Researcher: The target is a ferredoxin from Cellulomonadaceae: MKKHGTTSRLRIDAAACDGIGVCAHLASEVLELDRWGFPIITVRDLSRGELSAATRAVRACPRKALWIETSEVPSVVQRAPGVTTPS

The starting minibinder is: MSEEDREEVRALKELLKALEKILKSKKFRRKLRKMLGGASDDRVEMVLSNHSRKIKDMMSFAKTLESPSELAELRHGAGMQAAFIAKAAAQ

The two are predicted to dock like this:
């Protein structure tokens, strides 16, 4: 679950990435690969589960080309009823 | 595909050719070694070879792509290559 008033996003340093592709295999929730093995980030703001997936990709990247950027955003209500799961 | 899409494919092909030429230059190799923190010759050559092969694959793909989604994929890959080369060349 995100901290109060924060947003997390997966970022990539194109100059460090060699297109190995391990990241997408570990974090398909937030990443795809182009046909050359370069990651395509498919989710802007990471949900709780997506943050876990993104963390796996950051740890696995052999070139350390990925990181998670956290920024503060104004938020009055974090757990509004629309966030409640039916389970 | 649109005429604009076909023009973009041509431009991406020209970009990829220019990038490949830069990758082969001795000046670029020295700059890349600097970006990599004074890496060994073997590591520098491995990085160059990896990116050169991908550029060649992109140029071959550009000859046969048929859809806007394939064009978007080429644009993404070429952009990744251009970012790598621009950063190294600025060393």
């Amino acid at each position: 679950m995100k901290k109060h008033g924060t947003t997390s996003r997966l970022r990539i340093d194109a100059a460090a990435c060699d297109g190995i592709g391990v990241c997408a295999h570990l974090a398909s929730e937030v990443l795809e690969l182009d046909r050359w093995g370069f990651p395509i980030i498919t989710v802007r703001d990471l949900s709780r589960g997506e943050l876990s997936a993104a963390t796996r990709a950051v740890r696995a990247c052999p070139r350390k080309a990925l990181w998670i950027e956290t920024s503060e955003v104004p938020s009055v209500v974090q757990r509004a009823p629309g966030v409640t799961t039916p389970s | 595909m649109s005429e604009e899409d076909r023009e973009e494919v041509r431009a991406l092909k020209e970009l990829l050719k220019a990038l490949e030429k830069i990758l082969k230059s001795k000046k670029f190799r020295r700059k890349l070694r600097k970006m990599l923190g004074g890496a060994s010759d073997d590591r520098v050559e491995m990085v160059l070879s990896n990116h050169s092969r991908k550029i060649k694959d992109m140029m071959s793909f550009a000859k046969t792509l048929e859809s806007p989604s394939e064009l978007a994929e080429l644009r993404h890959g070429a952009g990744m290559q251009a970012a790598f080369i621009a950063k190294a060349a600025a060393q």

Modeller: All structures and binding changes here are computed, not measured.

Researcher: If F61R goes into the binder, is the complex more or less stable?

Modeller: Less stable, by prediction. F61, on the binder's third helix, rests against the target's R35 and W36. Arginine gives up that aromatic contact and may repel R35, but the variant has no reliable pose to confirm this. The starting design remains the incumbent, our best so far.

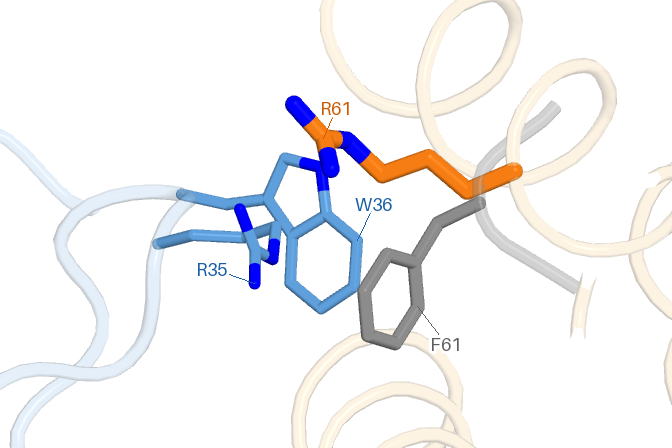
F61R beside target R35 and W36, with the old side chain gray, the new one orange and target residues blue. In every panel, a dashed line is a polar contact in that particular model; the description keeps to bonds found in a majority of the models.

Researcher: Assume K54S is introduced. Is binding predicted to drop?

Modeller: Yes, it is. K54, also on helix 3, hydrogen-bonds to the backbone of target W36 and lies along W36 and F38. Serine is probably too short to do both jobs, though its placement is uncertain.

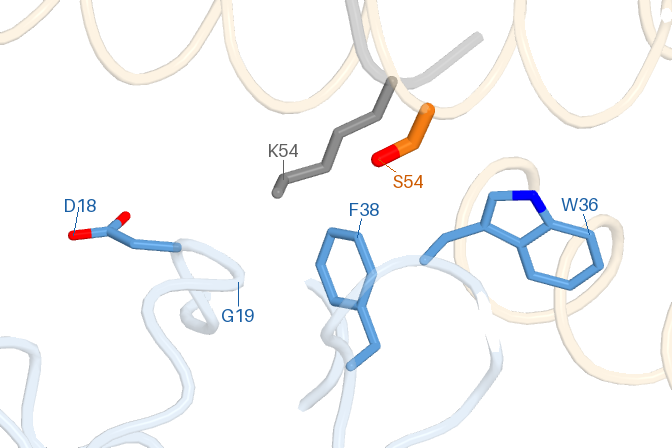
K54S with target D18, G19, W36 and F38.

Researcher: Does the M58V/L74V/F84L variant bind better or worse than the incumbent?

Modeller: Worse, as modelled. Binder M58 covers target W36 and F38, while on helix 4, L74 meets target W36 and F84 meets A15. All three swaps shrink a hydrophobic side chain, which may leave gaps, but the pose is unresolved and none can be singled out.

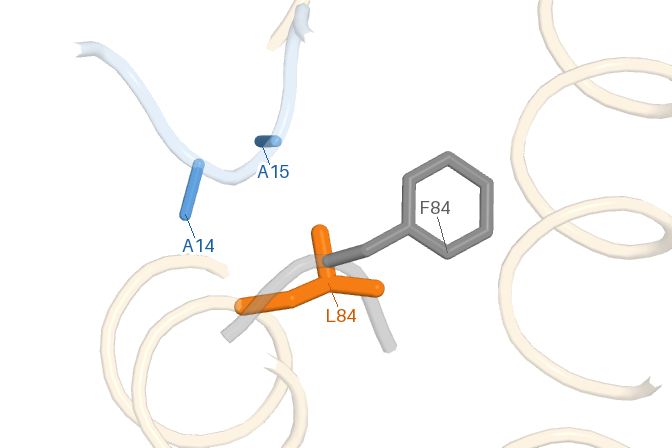
F84L with target A14 and A15.

Researcher: What would you expect M58Q/F61Y/L74I to do to binding strength?

Modeller: Probably nothing, so the incumbent stays. Y61 keeps the contacts with target R35 and W36, and I74 still meets W36. Q58 retains W36 but loses F38. Replacements of similar size seem tolerable around this tryptophan, even somewhat polar ones.

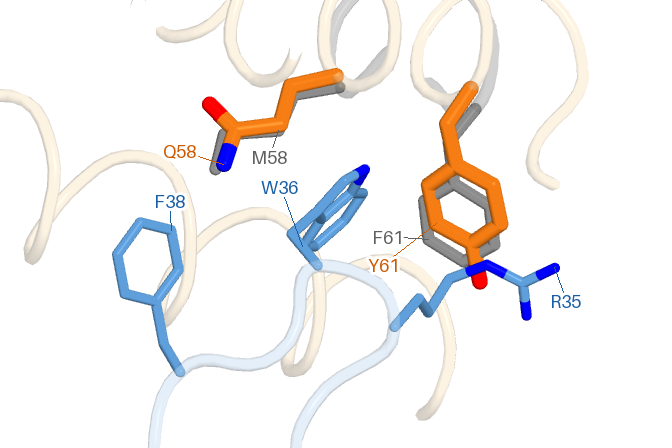
F61Y and M58Q with target R35, W36 and F38.

Researcher: Would V47E/F61V/L74Y make the complex more or less stable?

Modeller: Far less stable in the prediction, with no dependable pose. V47 grazes target D18, so glutamate could bring two negative charges together. The other swaps remove a ring beside target R35 and W36 and add bulk where L74 meets W36. Any of these might contribute.

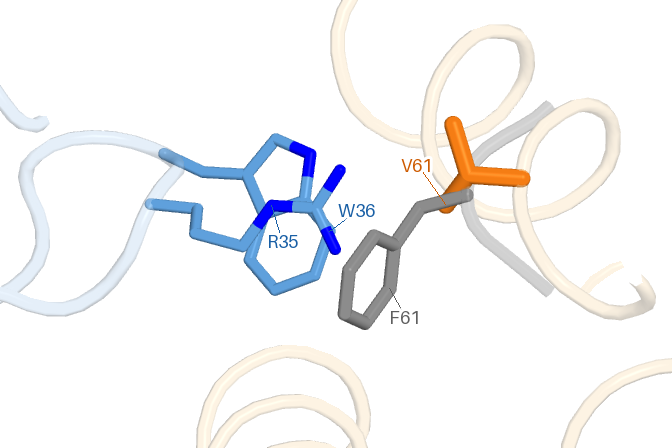
F61V with target R35 and W36.

Researcher: Suppose R43K/M58Q/E73I goes in. Is binding predicted to fall?

Modeller: No, it's predicted to stay level. R43 sits near the like-charged target R63, whereas K43 has no lasting contact. Q58 again keeps only target W36. I73 lies against target R35 and W36, giving up E73's contact with D34 and hydrogen bond to the R35 backbone. Binder L74 also loses W36, and K87 loses its salt bridge to target D13. Gains and losses may cancel, and the swaps aren't kept.

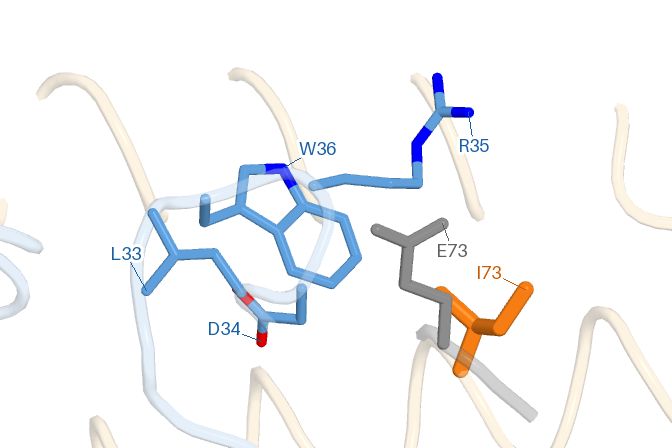
E73I with target L33, D34, R35 and W36.

Researcher: Is E73D alone a better or worse binder than the incumbent?

Modeller: Neither; it's predicted to be about the same and isn't adopted. The shorter acid trades the backbone hydrogen bond to target R35, and the D34 contact, for a salt bridge with R35. That appears to be an even exchange.

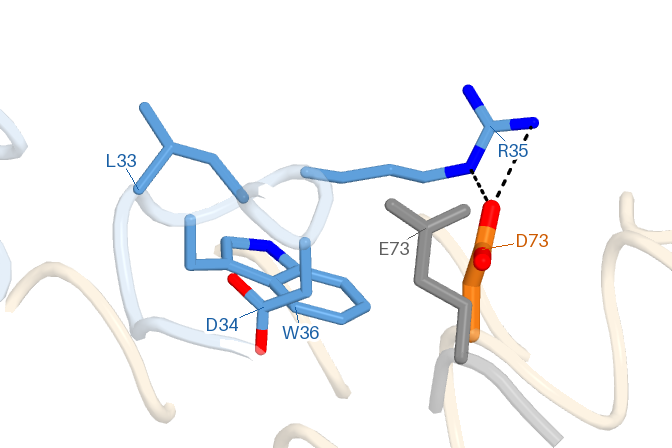
E73D with target L33, D34, R35 and W36.

Researcher: What effect do you expect from K54F/M58G/H76I?

Modeller: Probably much weaker binding. Binder H76, on helix 4, hydrogen-bonds to target D34 and the P39 backbone, and touches F38 and I40. Neither isoleucine there nor phenylalanine at 54 can make side-chain hydrogen bonds, and glycine removes M58's cover of target W36 and F38. These are plausible causes, but the new arrangement is uncertain.

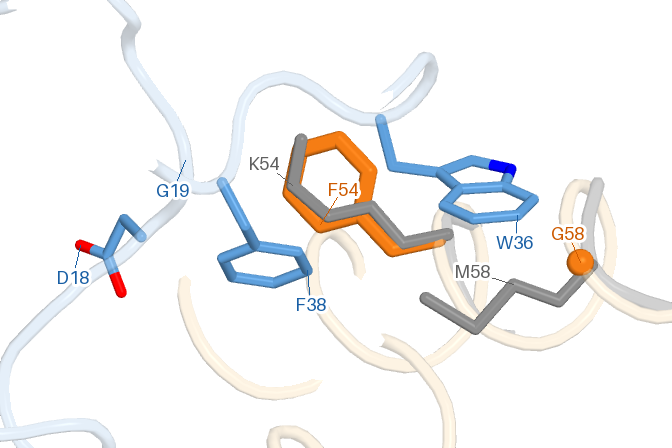
K54F and M58G, with the variant laid onto the earlier design's pose, beside target D18, G19, W36 and F38.

Researcher: With M58L/M80F/F84V, is the complex more or less stable?

Modeller: It's computed to be far less stable. Binder M80 sits against target A14, C17 and F38, M58 against W36 and F38, and F84 against A15. All three stay hydrophobic, suggesting that shape matters too. Without a trustworthy pose, I can't say which fits badly.

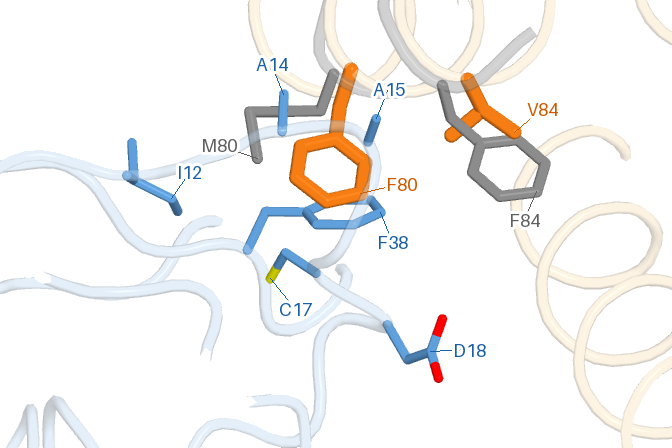
M80F and F84V, with the variant laid onto the earlier design's pose, near target I12, A14, A15, C17, D18 and F38.

Researcher: Take M58D by itself. Is binding predicted to drop?

Modeller: Yes, sharply. The pose is unsettled, but this single swap shows that position 58 matters. A short, charged side chain probably pays heavily for shedding water beside the rings of target W36 and F38. The longer, neutral glutamine in earlier variants would pay less.

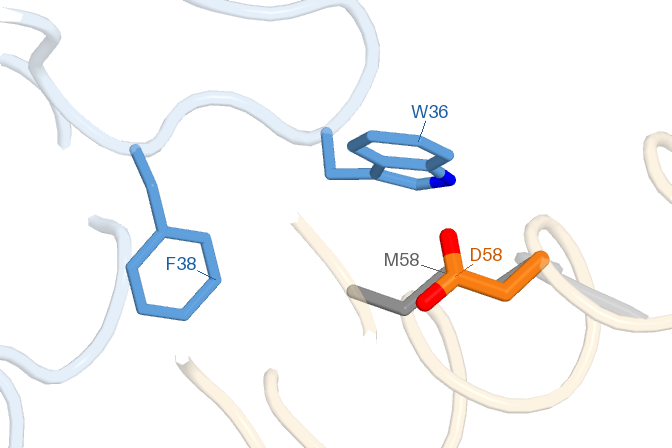
M58D with target W36 and F38.

Researcher: Does L19N/L65V/H76R bind better or worse than the incumbent?

Modeller: Better, by prediction, and it becomes the incumbent with all three swaps. R76 turns the hydrogen bond with target D34 into a salt bridge, keeping the P39 backbone bond and the I40 contact. Binder positions 19, in helix 1, and 65, in a loop, have no persistent target contact before or after, so R76 is a plausible contributor, though it isn't isolated.

Elsewhere, binder L36 gains contact with target R63, D57 meets W36, and H51 bonds to the D18 backbone. Binder M58 loses target F38, and E73 loses its hold on R35.

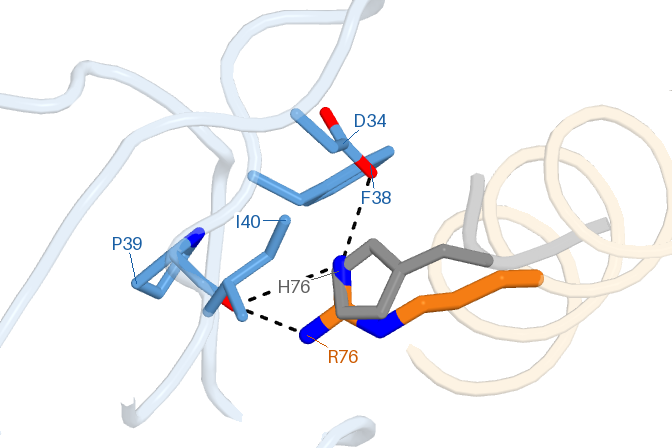
H76R with target D34, F38, P39 and I40.

Researcher: What should M58G/F61M/F84K do to the new incumbent's binding?

Modeller: Probably weaken it greatly. Glycine removes the side chain meeting target W36, and methionine replaces the ring beside R35 and W36. Binder F84 now lies across target A16, C17 and D18, where lysine may be a poor substitute for a flat hydrophobic face. No clear pose emerges to separate these effects.

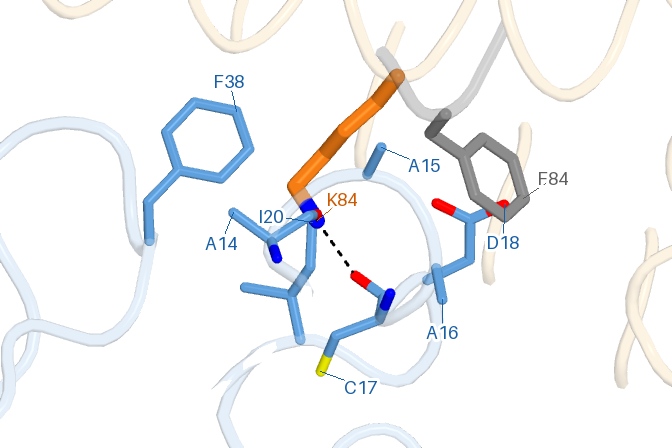
F84K with nearby target residues, including A16, C17 and D18.

Researcher: If M80Y goes in, is the complex more or less stable?

Modeller: Far more stable, as modelled, and this variant becomes the incumbent. M80 touches target A14 and F38 at this stage; Y80 keeps both and adds C17. Binder H51 shifts its hydrogen bond from the backbone of target D18 to the side chain and leaves F38, while binder D57 leaves W36.

Here the gain belongs to one swap, probably because the broad ring fills this patch more fully. The earlier M80F doesn't rule out a ring, since it comes with two other swaps in a different background.

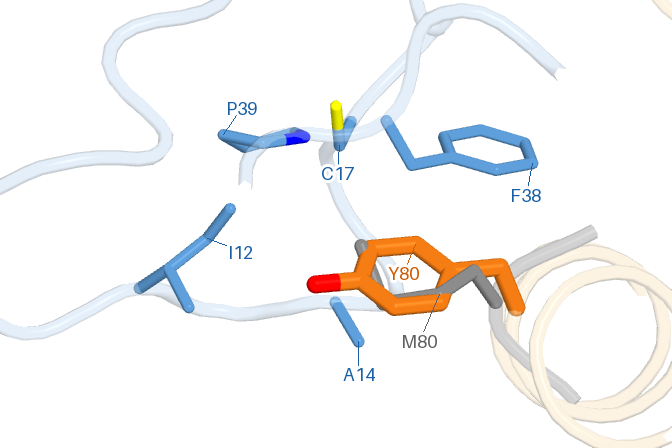
M80Y with target I12, A14, C17, F38 and P39.

Researcher: Assume F61R/R76Y/Q81L is introduced. Is binding predicted to drop?

Modeller: No, it's predicted to rise, and all three swaps carry forward. Y76 gives up the salt bridge to target D34 but lies against D34, P39 and I40, keeping the P39 backbone bond. L81 settles against target F38, which Q81 only brushes. R61 loses target W36 and touches R35 despite their like charges.

Binder K54 and E73 gain contact with W36, and D57 hydrogen-bonds to it. Binder N50 and H51 lose their bonds to target D18, and R43 is no longer near R63. Since F61R alone is unfavorable in the starting design, better packing at 76 and 81 may be outweighing its cost.

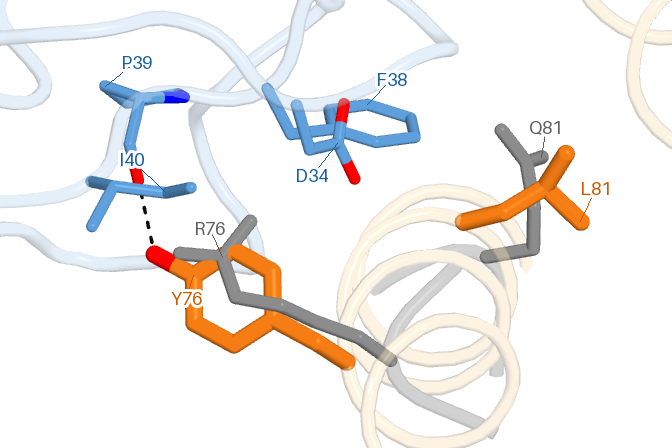
R76Y and Q81L with target D34, F38, P39 and I40.

Researcher: Would N50I/Y80M/F84I bind better or worse than this incumbent?

Modeller: Far worse, the prediction says. Y80 now spans target I12, A14, C17, F38 and P39, while methionine keeps only A14 and F38. I84 meets F38 in place of A16, C17 and D18, and position 50 loses its faint touch on target I20. Binder L36, H51 and Y76 also lose contacts, suggesting a wider loosening when both rings go.

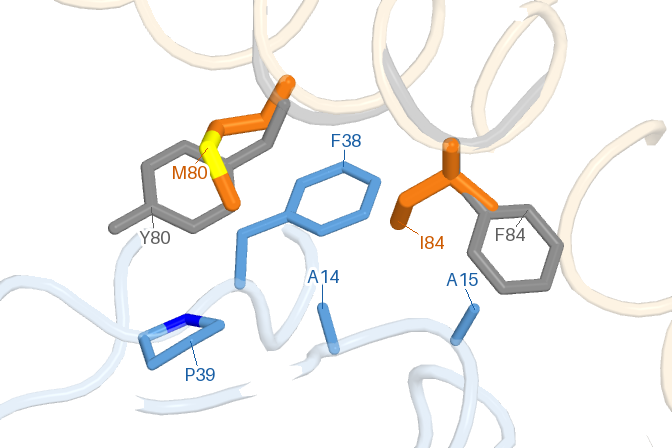
Y80M and F84I, with the old binder laid onto the new pose, beside target A14, A15, F38 and P39.

Researcher: What do you expect K13L/R61F/Y80M to do?

Modeller: Probably weaken binding a great deal. Binder position 13 makes no regular target contact either way. F61 regains target W36 and removes the like-charge pairing, and binder M58 regains F38. But M80 misses target P39, and binder D57 loses its bond to W36. Those modest changes don't fully explain the drop, though it agrees with the earlier preference for tyrosine at 80.

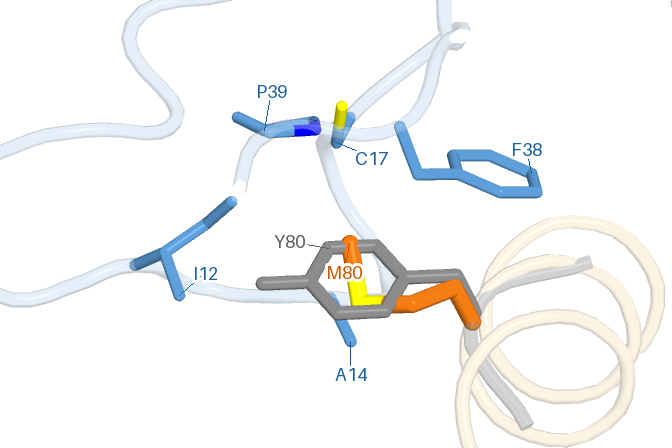
Y80M with target I12, A14, C17, F38 and P39.

Researcher: Would L36A/R61Y/A83G leave the complex more or less stable?

Modeller: Far less stable, by prediction. On binder helix 2, A36 scarcely reaches target R63, which leucine contacts. On helix 4, A83 fits against target A14 and A15, while glycine only skims A15 and may also weaken the helix. Y61 meets target R35 and W36, but the contacts around W36 rearrange, costing binder K54 its packing and D57 its hydrogen bond. The damage could be shared.

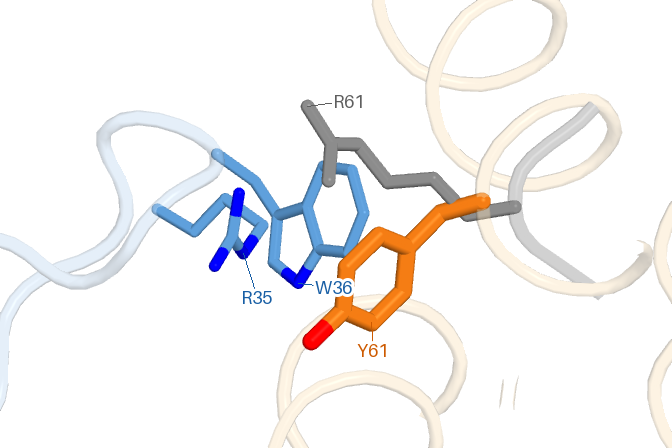
R61Y with target R35 and W36.

Researcher: Suppose L36A/R61M/E73K goes in. Is binding predicted to fall?

Modeller: Yes, it's predicted to fall. A36 again loses most contact with target R63, and M61 meets W36 instead of R35. Binder E73 has a salt bridge with R35 and leans on W36; lysine loses the bridge and hardly reaches W36, although binder D57 gains packing there. Both the charge reversal and the smaller residue at 36 may contribute.

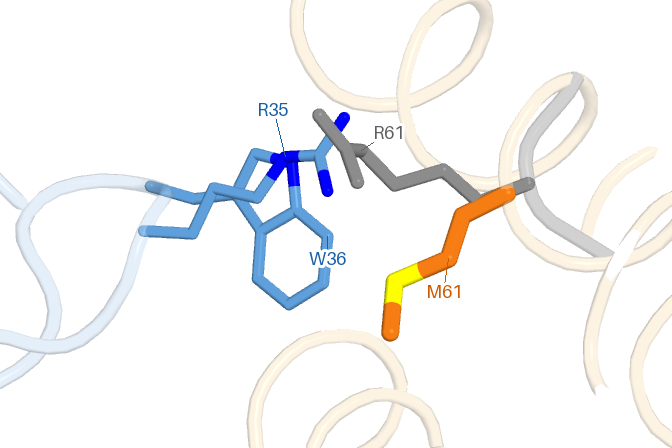
R61M with target R35 and W36.

Researcher: Which design is best overall?

Modeller: The one carrying L19N/F61R/L65V/H76Y/M80Y/Q81L. It is predicted to bind far better than the start, and its interface is modelled with confidence.

Its sequence is: MSEEDREEVRALKELLKANEKILKSKKFRRKLRKMLGGASDDRVEMVLSNHSRKIKDMMSRAKTVESPSELAELRYGAGYLAAFIAKAAAQ

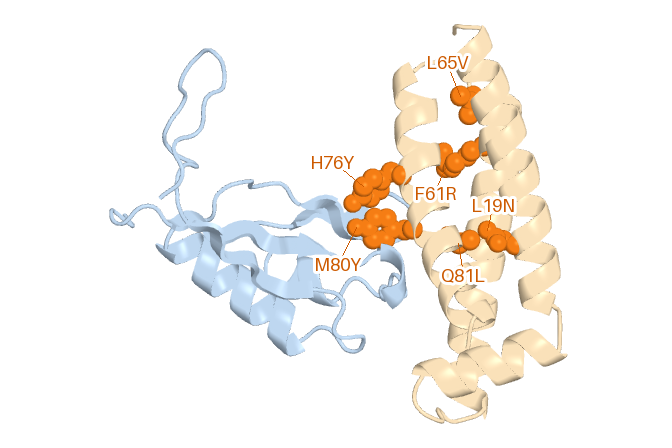
The whole final complex, with the target pale blue, the binder pale orange and side chains that differ from the start as orange spheres.

Researcher: What does this target want from a binder?

Modeller: The predictions favor close packing around target W36 and F38 and the patch from I12 to D18, supplied mainly by helices 3 and 4. Tyrosine at binder position 80 has the clearest support. Around it, they favor a residue at 76 that bonds to the target's P39 backbone, along with L81, A83 and F84, plus L36 against target R63, though that evidence comes from combined swaps.

Beside target W36, they favor the long lysine at 54, which reaches the target backbone, and a long, uncharged residue at 58. Position 61 depends on context, and its arginine has no demonstrated benefit of its own. Either acid serves at 73, near target R35. Binder R43 and K87 form salt bridges with target D18 and D13, though neither is tested alone.

They disfavor aspartate at 58, serine at 54 and a return to methionine at 80. Combinations that put glycine at 58, remove the ring at 84 or trim L36 are also predicted to bind worse.